The target is a putative secreted protein from Actinophytocola.

Target sequence: MTLALPENPATGFRWRLTSPLAVVSDEYFPSGTAPGGAGERVFVLLVAAAGRHEVLAELTRPWESTVKDVRTFVVDAS

Starting nanobody (VHH), numbered sequentially: QVQLQESGGGLVQAGGSLRLSCAASGGTDSIRAMAWFRQAPGKAREFAAGIFTRLSNSDYEDSVKGRFTISRDNAKNTMYLQMNSLKPEDTAVYYCAASTRRNIPNFNPESLYSYWGKGTQVTVSS

In silico complex, binder last:
């Protein structure tokens, strides 16, 4: 399973997942060469167990406790 | 520095109930998961139940499923373990543990948990 989230690294904010699913990949893909342009952070999650899984994504800076954005994803696996 | 304090242990007859509490203090905003481990006399410490602090996911060791319920009150920074239908085999020291790790596909490994309480004794008599 893949999650893609918009991210602008020039701001210092980065998506961090809290996840009951193993995160097998965490990569940033720029949208172009323009300075300050937003791209996407792409997570690949391993869905190995059936059931309802919640994944929390928080947009944070490593030097601050502030959470700028929060998203929750529900993965239903059969 | 995160500190954990368990309470609620004691002596109870088989079939009875106890509720354990684990109060967390210090830098609790960094805690992403909490768990109860237990150590029976002469045995290794083993996972009993775990819960995320910011997600609804929880899990249980098979022998306690349906009898134990883990819960949290984030306003009080406190985790609970409701233990029903207690058996002599549940006799153990119960430890509260906390993790700052974000990716927790399995609550069981002790290495996930950086912070531990001192433990509370639960004794179930027949």
């Amino acid at each position: 399973m893949t999650l893609a989230l918009p991210e602008n690294p020039a701001t210092g904010f980065r998506w961090r997942l809290t996840s009951p699913l193993a995160v097998v990949s965490d990569e940033y893909f720029p949208s172009g060469t323009a300075p300050g342009g937003a791209g996407e952070r792409v997570f690949v999650l391993l869905v190995a167990a059936a059931g309802r899984h919640e994944v929390l994504a928080e947009l944070t800076r490593p030097w601050e406790s502030t959470v700028k954005d929060v998203r929750t994803f529900v993965v239903d696996a059969s | 520095q995160v500190q954990l304090q368990e309470s609620g242990g004691g002596l109870v007859q088989a079939g009875g109930s106890l509720r354990l509490s684990c109060a967390a203090s210090g830098g609790t905003d960094s805690i992403r998961a909490m768990a109860w481990f237990r150590q029976a006399p002469g045995k290794a410490r083993e996972f009993a139940a775990g819960i995320f602090t910011r997600l609804s996911n929880s899990d249980y060791e098979d022998s306690v499923k349906g009898r134990f319920t883990i819960s949290r009150d984030n306003a009080k920074n406190t985790m609970y373990l409701q233990m029903n239908s207690l058996k002599p085999e549940d006799t153990a020291v119960y430890y509260c543990a906390a993790s700052t790790r974000r990716n927790i596909p399995n609550f069981n490994p002790e290495s996930l948990y950086s912070y531990w309480g001192k433990g509370t004794q639960v004794t179930v008599s027949s």

All structures and effects described here are computed predictions of the binding interface, not measurements.

## Round 1: Positions 55, 104 and 105

The binder swaps Leu55→Phe, Ile104→Leu and Pro105→Ile give a variant predicted to bind worse than the starting design, which is the template until a variant improves on it. In the template, Leu55 rests against target Thr18, Glu54 and Leu56, Ile104 shares a backbone hydrogen bond with target Ser19, and Pro105 touches target Ala22. The variant has no reliable modelled placement, and no single swap can be blamed.

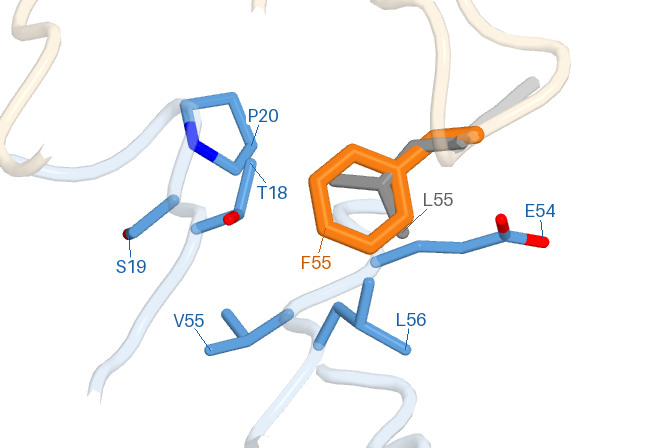
Leu55→Phe is laid onto the template's pose near target Thr18, Glu54 and Leu56, with the old side chain gray, the new one orange and target residues blue. Dashes in these pictures mark polar contacts in a single prediction; the text goes by what most predictions agree on, which may be fewer bonds.

## Round 2: Positions 55, 56 and 104

Combining Leu55→Arg, Ser56→Ala and Ile104→Leu in the binder weakens predicted binding. Arginine brings a charge to a position that lay against target Leu56, and alanine lacks the hydroxyl with which Ser56 bonds to target Glu54. Either could matter, but the new contacts are too uncertain to tell.

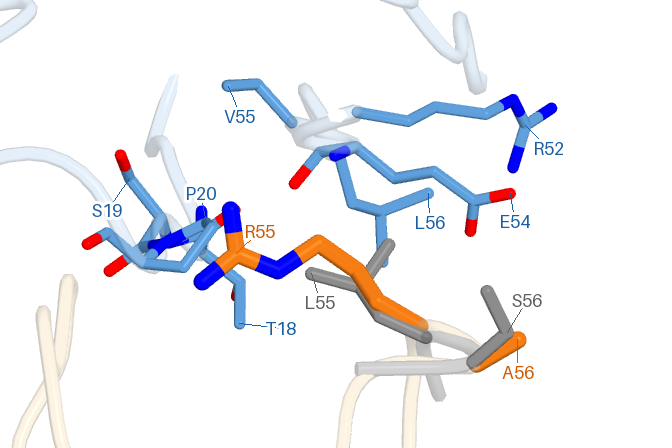
Leu55→Arg and Ser56→Ala are laid onto the template's pose near target Thr18, Glu54 and Leu56.

## Round 3: Positions 52, 54 and 104

The Phe52→Thr, Arg54→Glu and Ile104→Tyr variant is dropped, as it is expected to bind worse. Binder Arg54 forms a salt bridge with target Glu58, so reversing its charge plausibly turns attraction into repulsion. With two other swaps present and no dependable structure, this remains an inference.

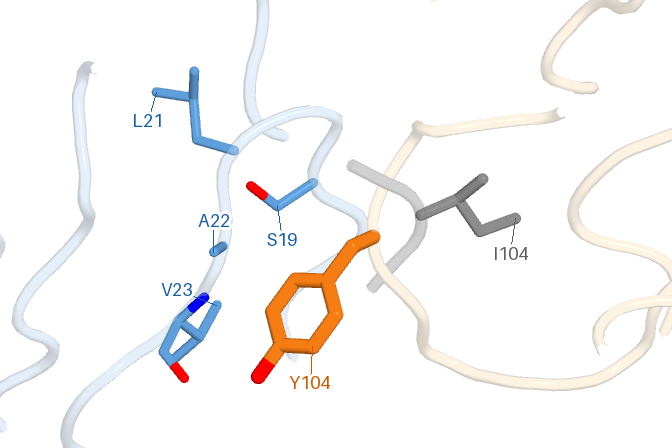
Ile104→Tyr is laid onto the template's pose near target Ser19, Leu21, Ala22 and Val23.

## Round 4: Position 52

Phe52→His counts as a loss for predicted binding. The binder's phenylalanine, in CDR2, lies across target Thr18, Ser19 and Pro20, where a strand gives way to a loop. Aromatic rings often sit well against proline, and the smaller, more polar histidine may cover this patch poorly, although its placement is uncertain.

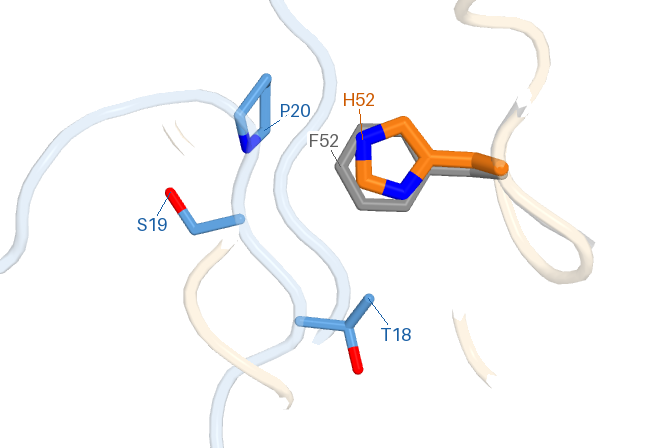
Phe52→His is shown with target Thr18, Ser19 and Pro20.

## Round 5: Position 55

In silico, Leu55→Ala should lower affinity for the target. The binder's leucine spans the target strand residues Thr18, Glu54 and Leu56, whereas the alanine variant finds no convincing fit. A lone methyl group probably cannot reach across that surface.

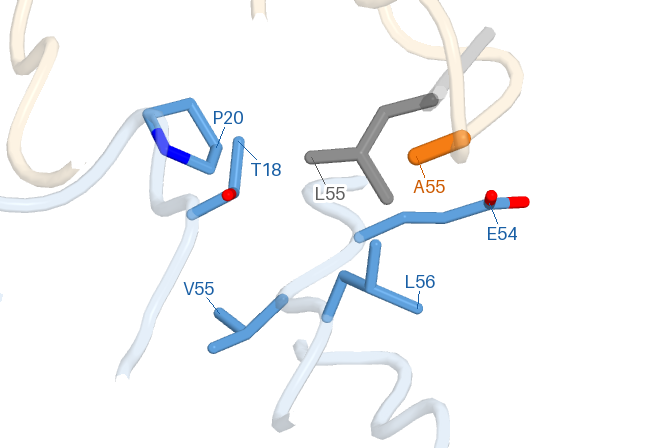
Leu55→Ala is shown with target Thr18, Pro20, Glu54 and Leu56.

## Round 6: Position 104

Next to the template, the Ile104→Thr variant is predicted to bind worse. Binder Ile104 bonds to target Ser19 through its backbone, which threonine also has, yet the variant cannot be placed with confidence. The contacts do not explain this result.

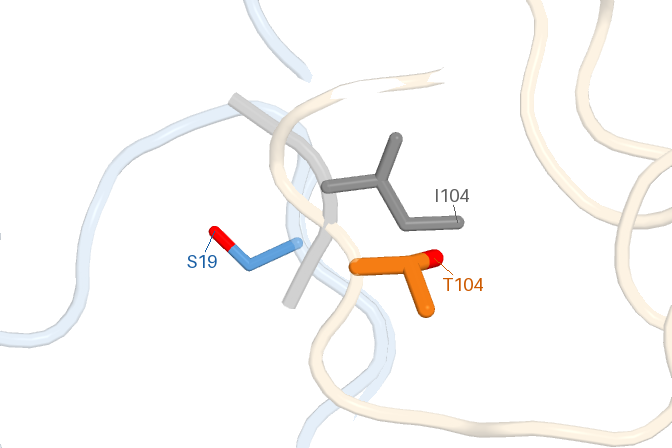
Ile104→Thr is shown beside target Ser19.

## Round 7: Position 102

Arg102→Lys in the binder weakens modelled binding. This CDR3 arginine lies against target Arg16 and Leu17, hydrogen-bonds to Thr18, pairs backbones with Ser19 and forms a salt bridge with Glu58. Lysine keeps the charge but yields no trustworthy complex. Positive charge alone therefore seems insufficient, and arginine's broad, flat end group may matter.

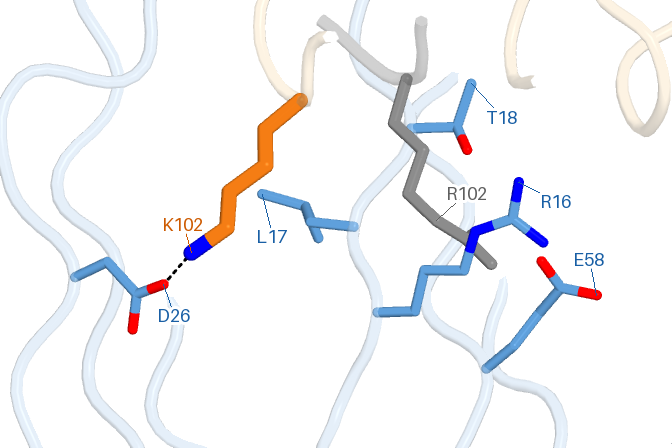
Arg102→Lys is shown with target Arg16, Leu17, Thr18 and Glu58.

## Round 8: Positions 32, 52 and 104

The Arg32→Gly, Phe52→Tyr and Ile104→Ser variant is set aside for weaker predicted binding. Glycine removes a binder side chain that meets target Thr18 and Glu58, tyrosine adds a hydroxyl to the ring beside target Pro20, and serine makes position 104 small and polar. The new arrangement is uncertain, and the three effects cannot be separated.

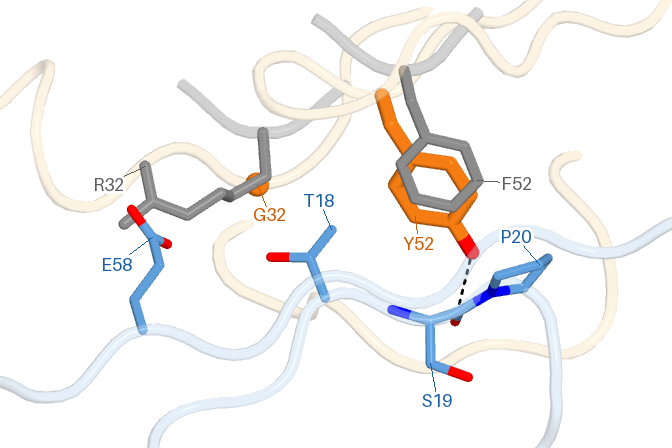
Phe52→Tyr and Arg32→Gly are shown with target Thr18, Ser19, Pro20 and Glu58.

## Round 9: Position 56

Ser56→Thr is about neutral for predicted binding, so the template stays. Like serine, the binder's threonine hydrogen-bonds to target Glu54 through both backbone and side chain. It also presses against that glutamate, but the added contact brings no evident benefit.

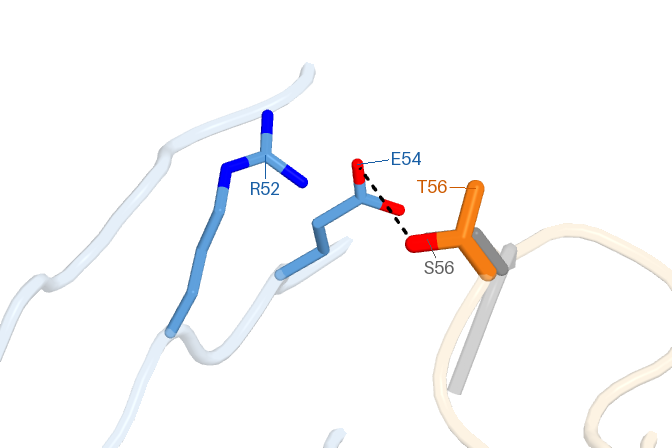
Ser56→Thr is shown with target Arg52 and Glu54.

## Round 10: Positions 52, 57 and 102

By computation, Phe52→His, Asn57→Tyr and Arg102→Tyr together should lower affinity. Binder Phe52 and Asn57 both touch target Pro20, while Arg102 pairs with target Glu58. No reliable structure shows what replaces these contacts. Since histidine is unfavorable alone, the round says little about either tyrosine.

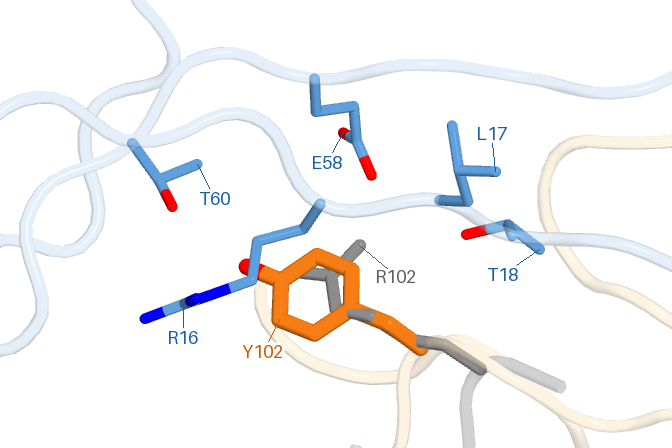
Arg102→Tyr is shown with target Arg16, Leu17, Thr18 and Glu58.

## Round 11: Positions 32, 54 and 55

Compared with the template, the Arg32→Ile, Arg54→Lys and Leu55→Ala variant is expected to bind worse. It replaces two binder arginines that pair with target Glu58, and its own contacts are unresolved. Alanine at position 55 is already harmful alone, so the loss need not come from either arginine swap.

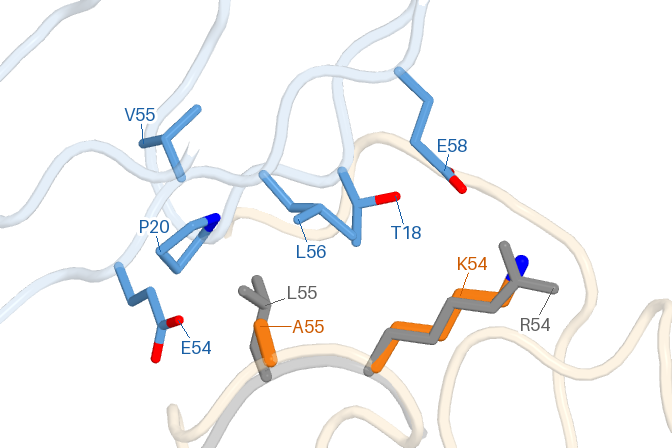
Leu55→Ala and Arg54→Lys are shown with target Thr18, Glu54, Leu56 and Glu58.

## Round 12: Position 102

On its own, Arg102→Tyr weakens predicted binding. An uncharged tyrosine cannot keep the binder arginine's salt bridge to target Glu58, and no credible binding mode emerges. In this template, whatever the ring offers apparently fails to replace the arginine's contacts.

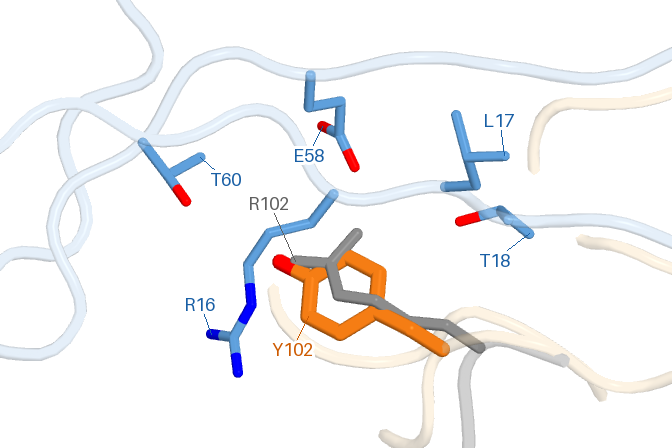
Arg102→Tyr is shown near target Arg16, Thr18, Glu58 and Thr60.

## Round 13: Position 103

The Asn103→Arg variant is discarded, with binding computed to be worse. Binder Asn103 hydrogen-bonds to the target backbone at Ser19, Leu21 and Val23, and also leans on Val23. A long, charged arginine may not fit this loop as a neutral amide does, though the variant's geometry is too uncertain to confirm it.

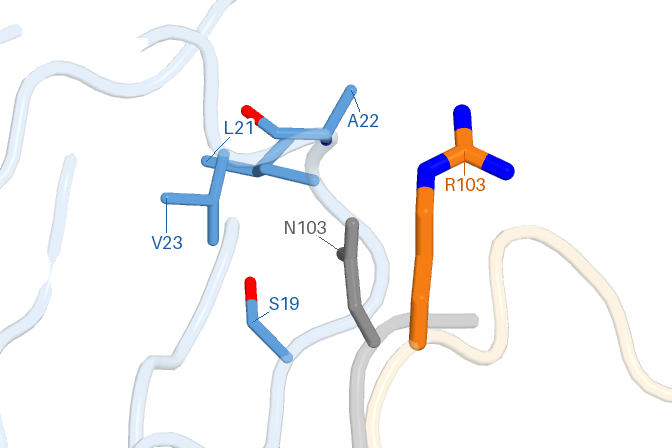
Asn103→Arg is shown with target Ser19, Leu21, Ala22 and Val23.

## Round 14: Position 56

Ser56→Asn is roughly a draw for predicted binding, and the template keeps serine. The binder's backbone hydrogen bond to target Glu54 survives, while the side-chain bond disappears. Together with the threonine result, this suggests that the side-chain bond contributes little.

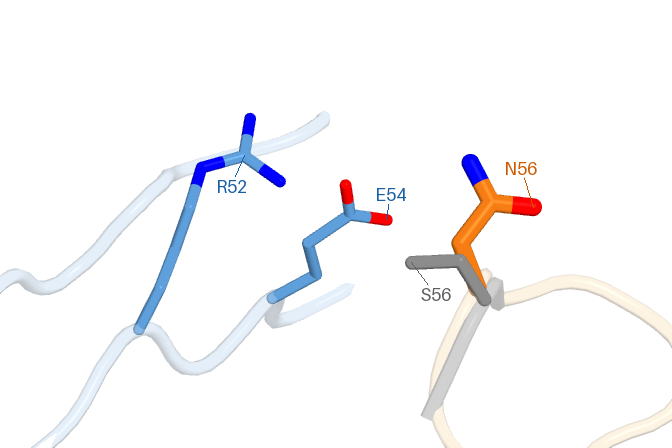
Ser56→Asn is shown with target Arg52 and Glu54.

## Round 15: Position 52

In silico, Phe52→Ser should reduce affinity. The swap removes the binder ring that covers target Thr18, Ser19 and Pro20, leaving no well-defined complex. As with histidine, lost nonpolar surface is a likely cause.

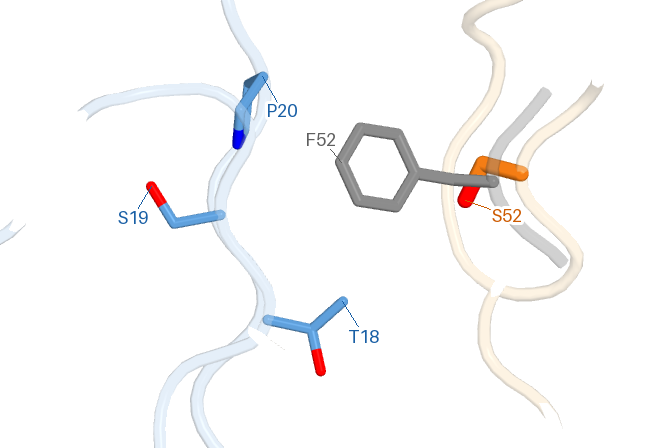
Phe52→Ser is shown with target Thr18, Ser19 and Pro20.

## Round 16: Positions 56, 102 and 103

Against the template, the Ser56→Lys, Arg102→Phe and Asn103→Phe variant is modelled as binding worse. The two phenylalanine side chains cannot reproduce the binder's polar bonds to target Thr18, Glu58 and the loop from Ser19 to Val23. That may contribute, but the fit is uncertain and no swap is isolated.

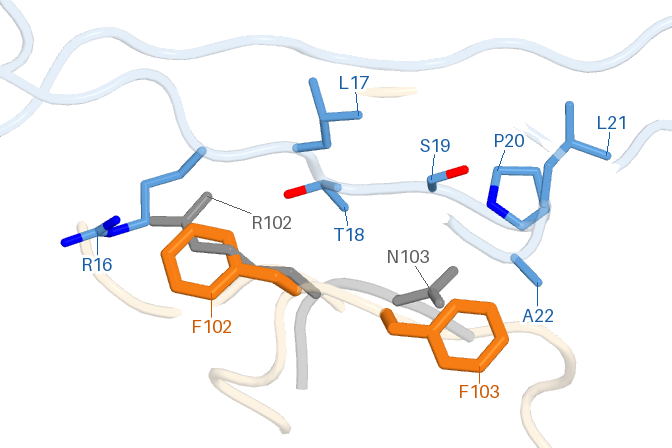
Arg102→Phe and Asn103→Phe are shown with the target stretch from Arg16 to Ala22.

## Round 17: Position 32

Arg32→Gln in the binder greatly strengthens predicted binding, and this variant becomes the template. The CDR1 arginine lies against target Thr18 and forms a salt bridge with Glu58, whereas glutamine only grazes Thr18. Other contacts adjust: binder Arg54 gains a hydrogen bond to target Thr18, and binder Arg102 trades its packing against target Leu17 for packing against Thr18.

Why might losing a salt bridge help? In the starting design, binder Arg32, Arg54 and Arg102 all converge on target Glu58. Removing one plausibly eases the crowding of positive charge and lets the others settle more favorably.

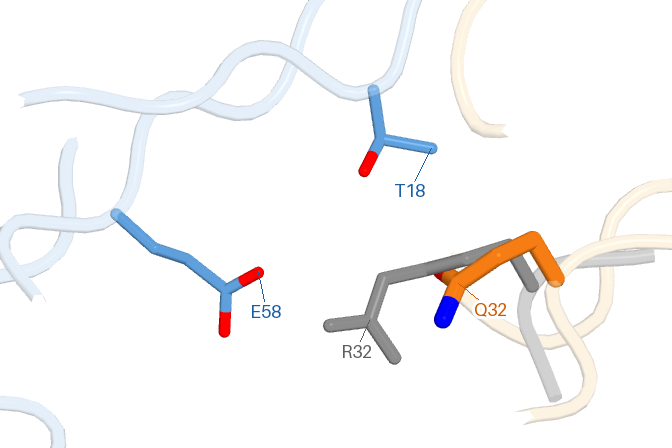
Arg32→Gln is shown with target Thr18 and Glu58.

## Round 18: Position 52

The Phe52→Leu variant is dropped, being predicted to bind far worse than the Gln32 template. Leucine is hydrophobic, yet with it in place of the binder's ring on target Thr18, Ser19 and Pro20, no reliable fit remains. The patch seems to need phenylalanine's size and flat face as well as its nonpolar character.

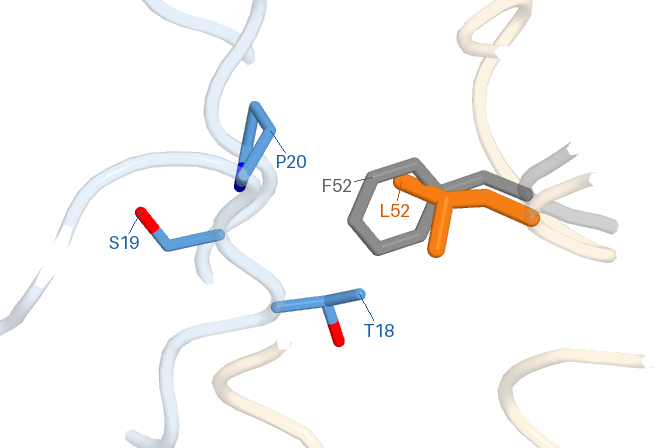
Phe52→Leu is shown with target Thr18, Ser19 and Pro20.

## Round 19: Positions 55, 102 and 103

Leu55→Ile, Arg102→Tyr and Asn103→Gln together are a win for predicted binding, and all three enter the template. Binder Ile55 keeps leucine's contacts with target Thr18, Glu54 and Leu56 and also reaches Pro20. Tyr102 gives up the salt bridge to target Glu58, but replaces a like-charge encounter with target Arg16 with a hydrogen bond. It still lies against target Arg16 and Thr18 and pairs backbones with Ser19.

Gln103 stays against target Val23 but loses asparagine's hydrogen bonds to the loop. Elsewhere, binder Asn57 gains a hydrogen bond to the backbone of target Arg52, while binder Arg54 comes near the like charge of target Arg16.

No single swap can take the credit. Tyr102 is unfavorable alone in round 12, so its place in an improved design probably depends on Gln32, on its two companion swaps, or on both.

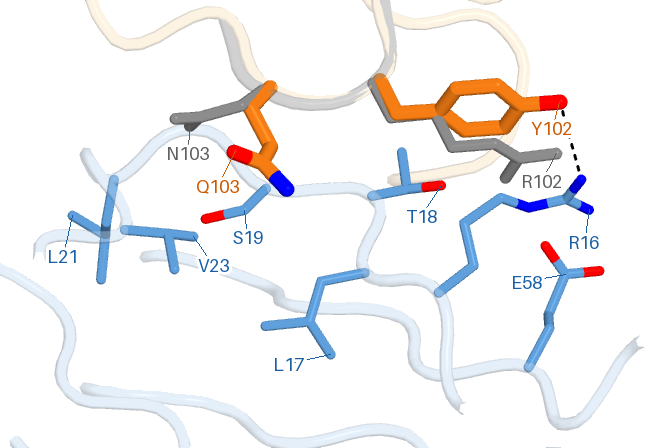
Arg102→Tyr and Asn103→Gln are shown with target Arg16, Thr18, Ser19, Val23 and Glu58.

## What the predictions favor

The best design carries Arg32→Gln, Leu55→Ile, Arg102→Tyr and Asn103→Gln. Its interface is modelled with confidence, and it is predicted to bind far better than the starting nanobody.

Final sequence: QVQLQESGGGLVQAGGSLRLSCAASGGTDSIQAMAWFRQAPGKAREFAAGIFTRISNSDYEDSVKGRFTISRDNAKNTMYLQMNSLKPEDTAVYYCAASTRYQIPNFNPESLYSYWGKGTQVTVSS

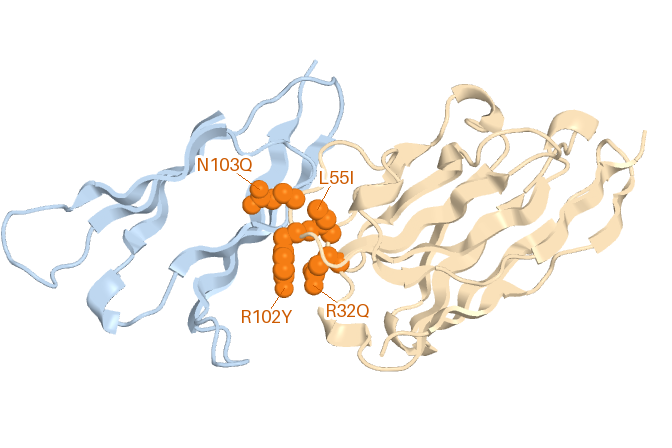
The whole final complex is shown with the target pale blue, the binder pale orange and the side chains that differ from the start as orange spheres.

The predictions favor an interface carried by CDR2 and CDR3. In CDR2, they prefer phenylalanine at 52 over target Thr18, Ser19 and Pro20, and a branched hydrophobic side chain at 55 against target Thr18, Glu54 and Leu56. Binder Arg54 supplies the remaining salt bridge to target Glu58, and Asn57 bonds to the target backbone, although neither is varied alone. Position 56 accepts serine, threonine or asparagine, each keeping its backbone bond to target Glu54.

In CDR3, binder positions 102 and 104 pair backbones with target Ser19, and Pro105 rests on target Ala22. The favored combination has tyrosine at 102 beside target Arg16, a neutral amide at 103 against target Val23, and isoleucine at 104. In CDR1, neutral glutamine at 32 is strongly preferred to another arginine near target Glu58.

The predictions argue against histidine, serine or leucine at binder position 52, alanine at 55, lysine at 102, arginine at 103 and threonine at 104. They support Tyr102 in the company of Gln32, Ile55 and Gln103, but not as a lone swap in the starting design.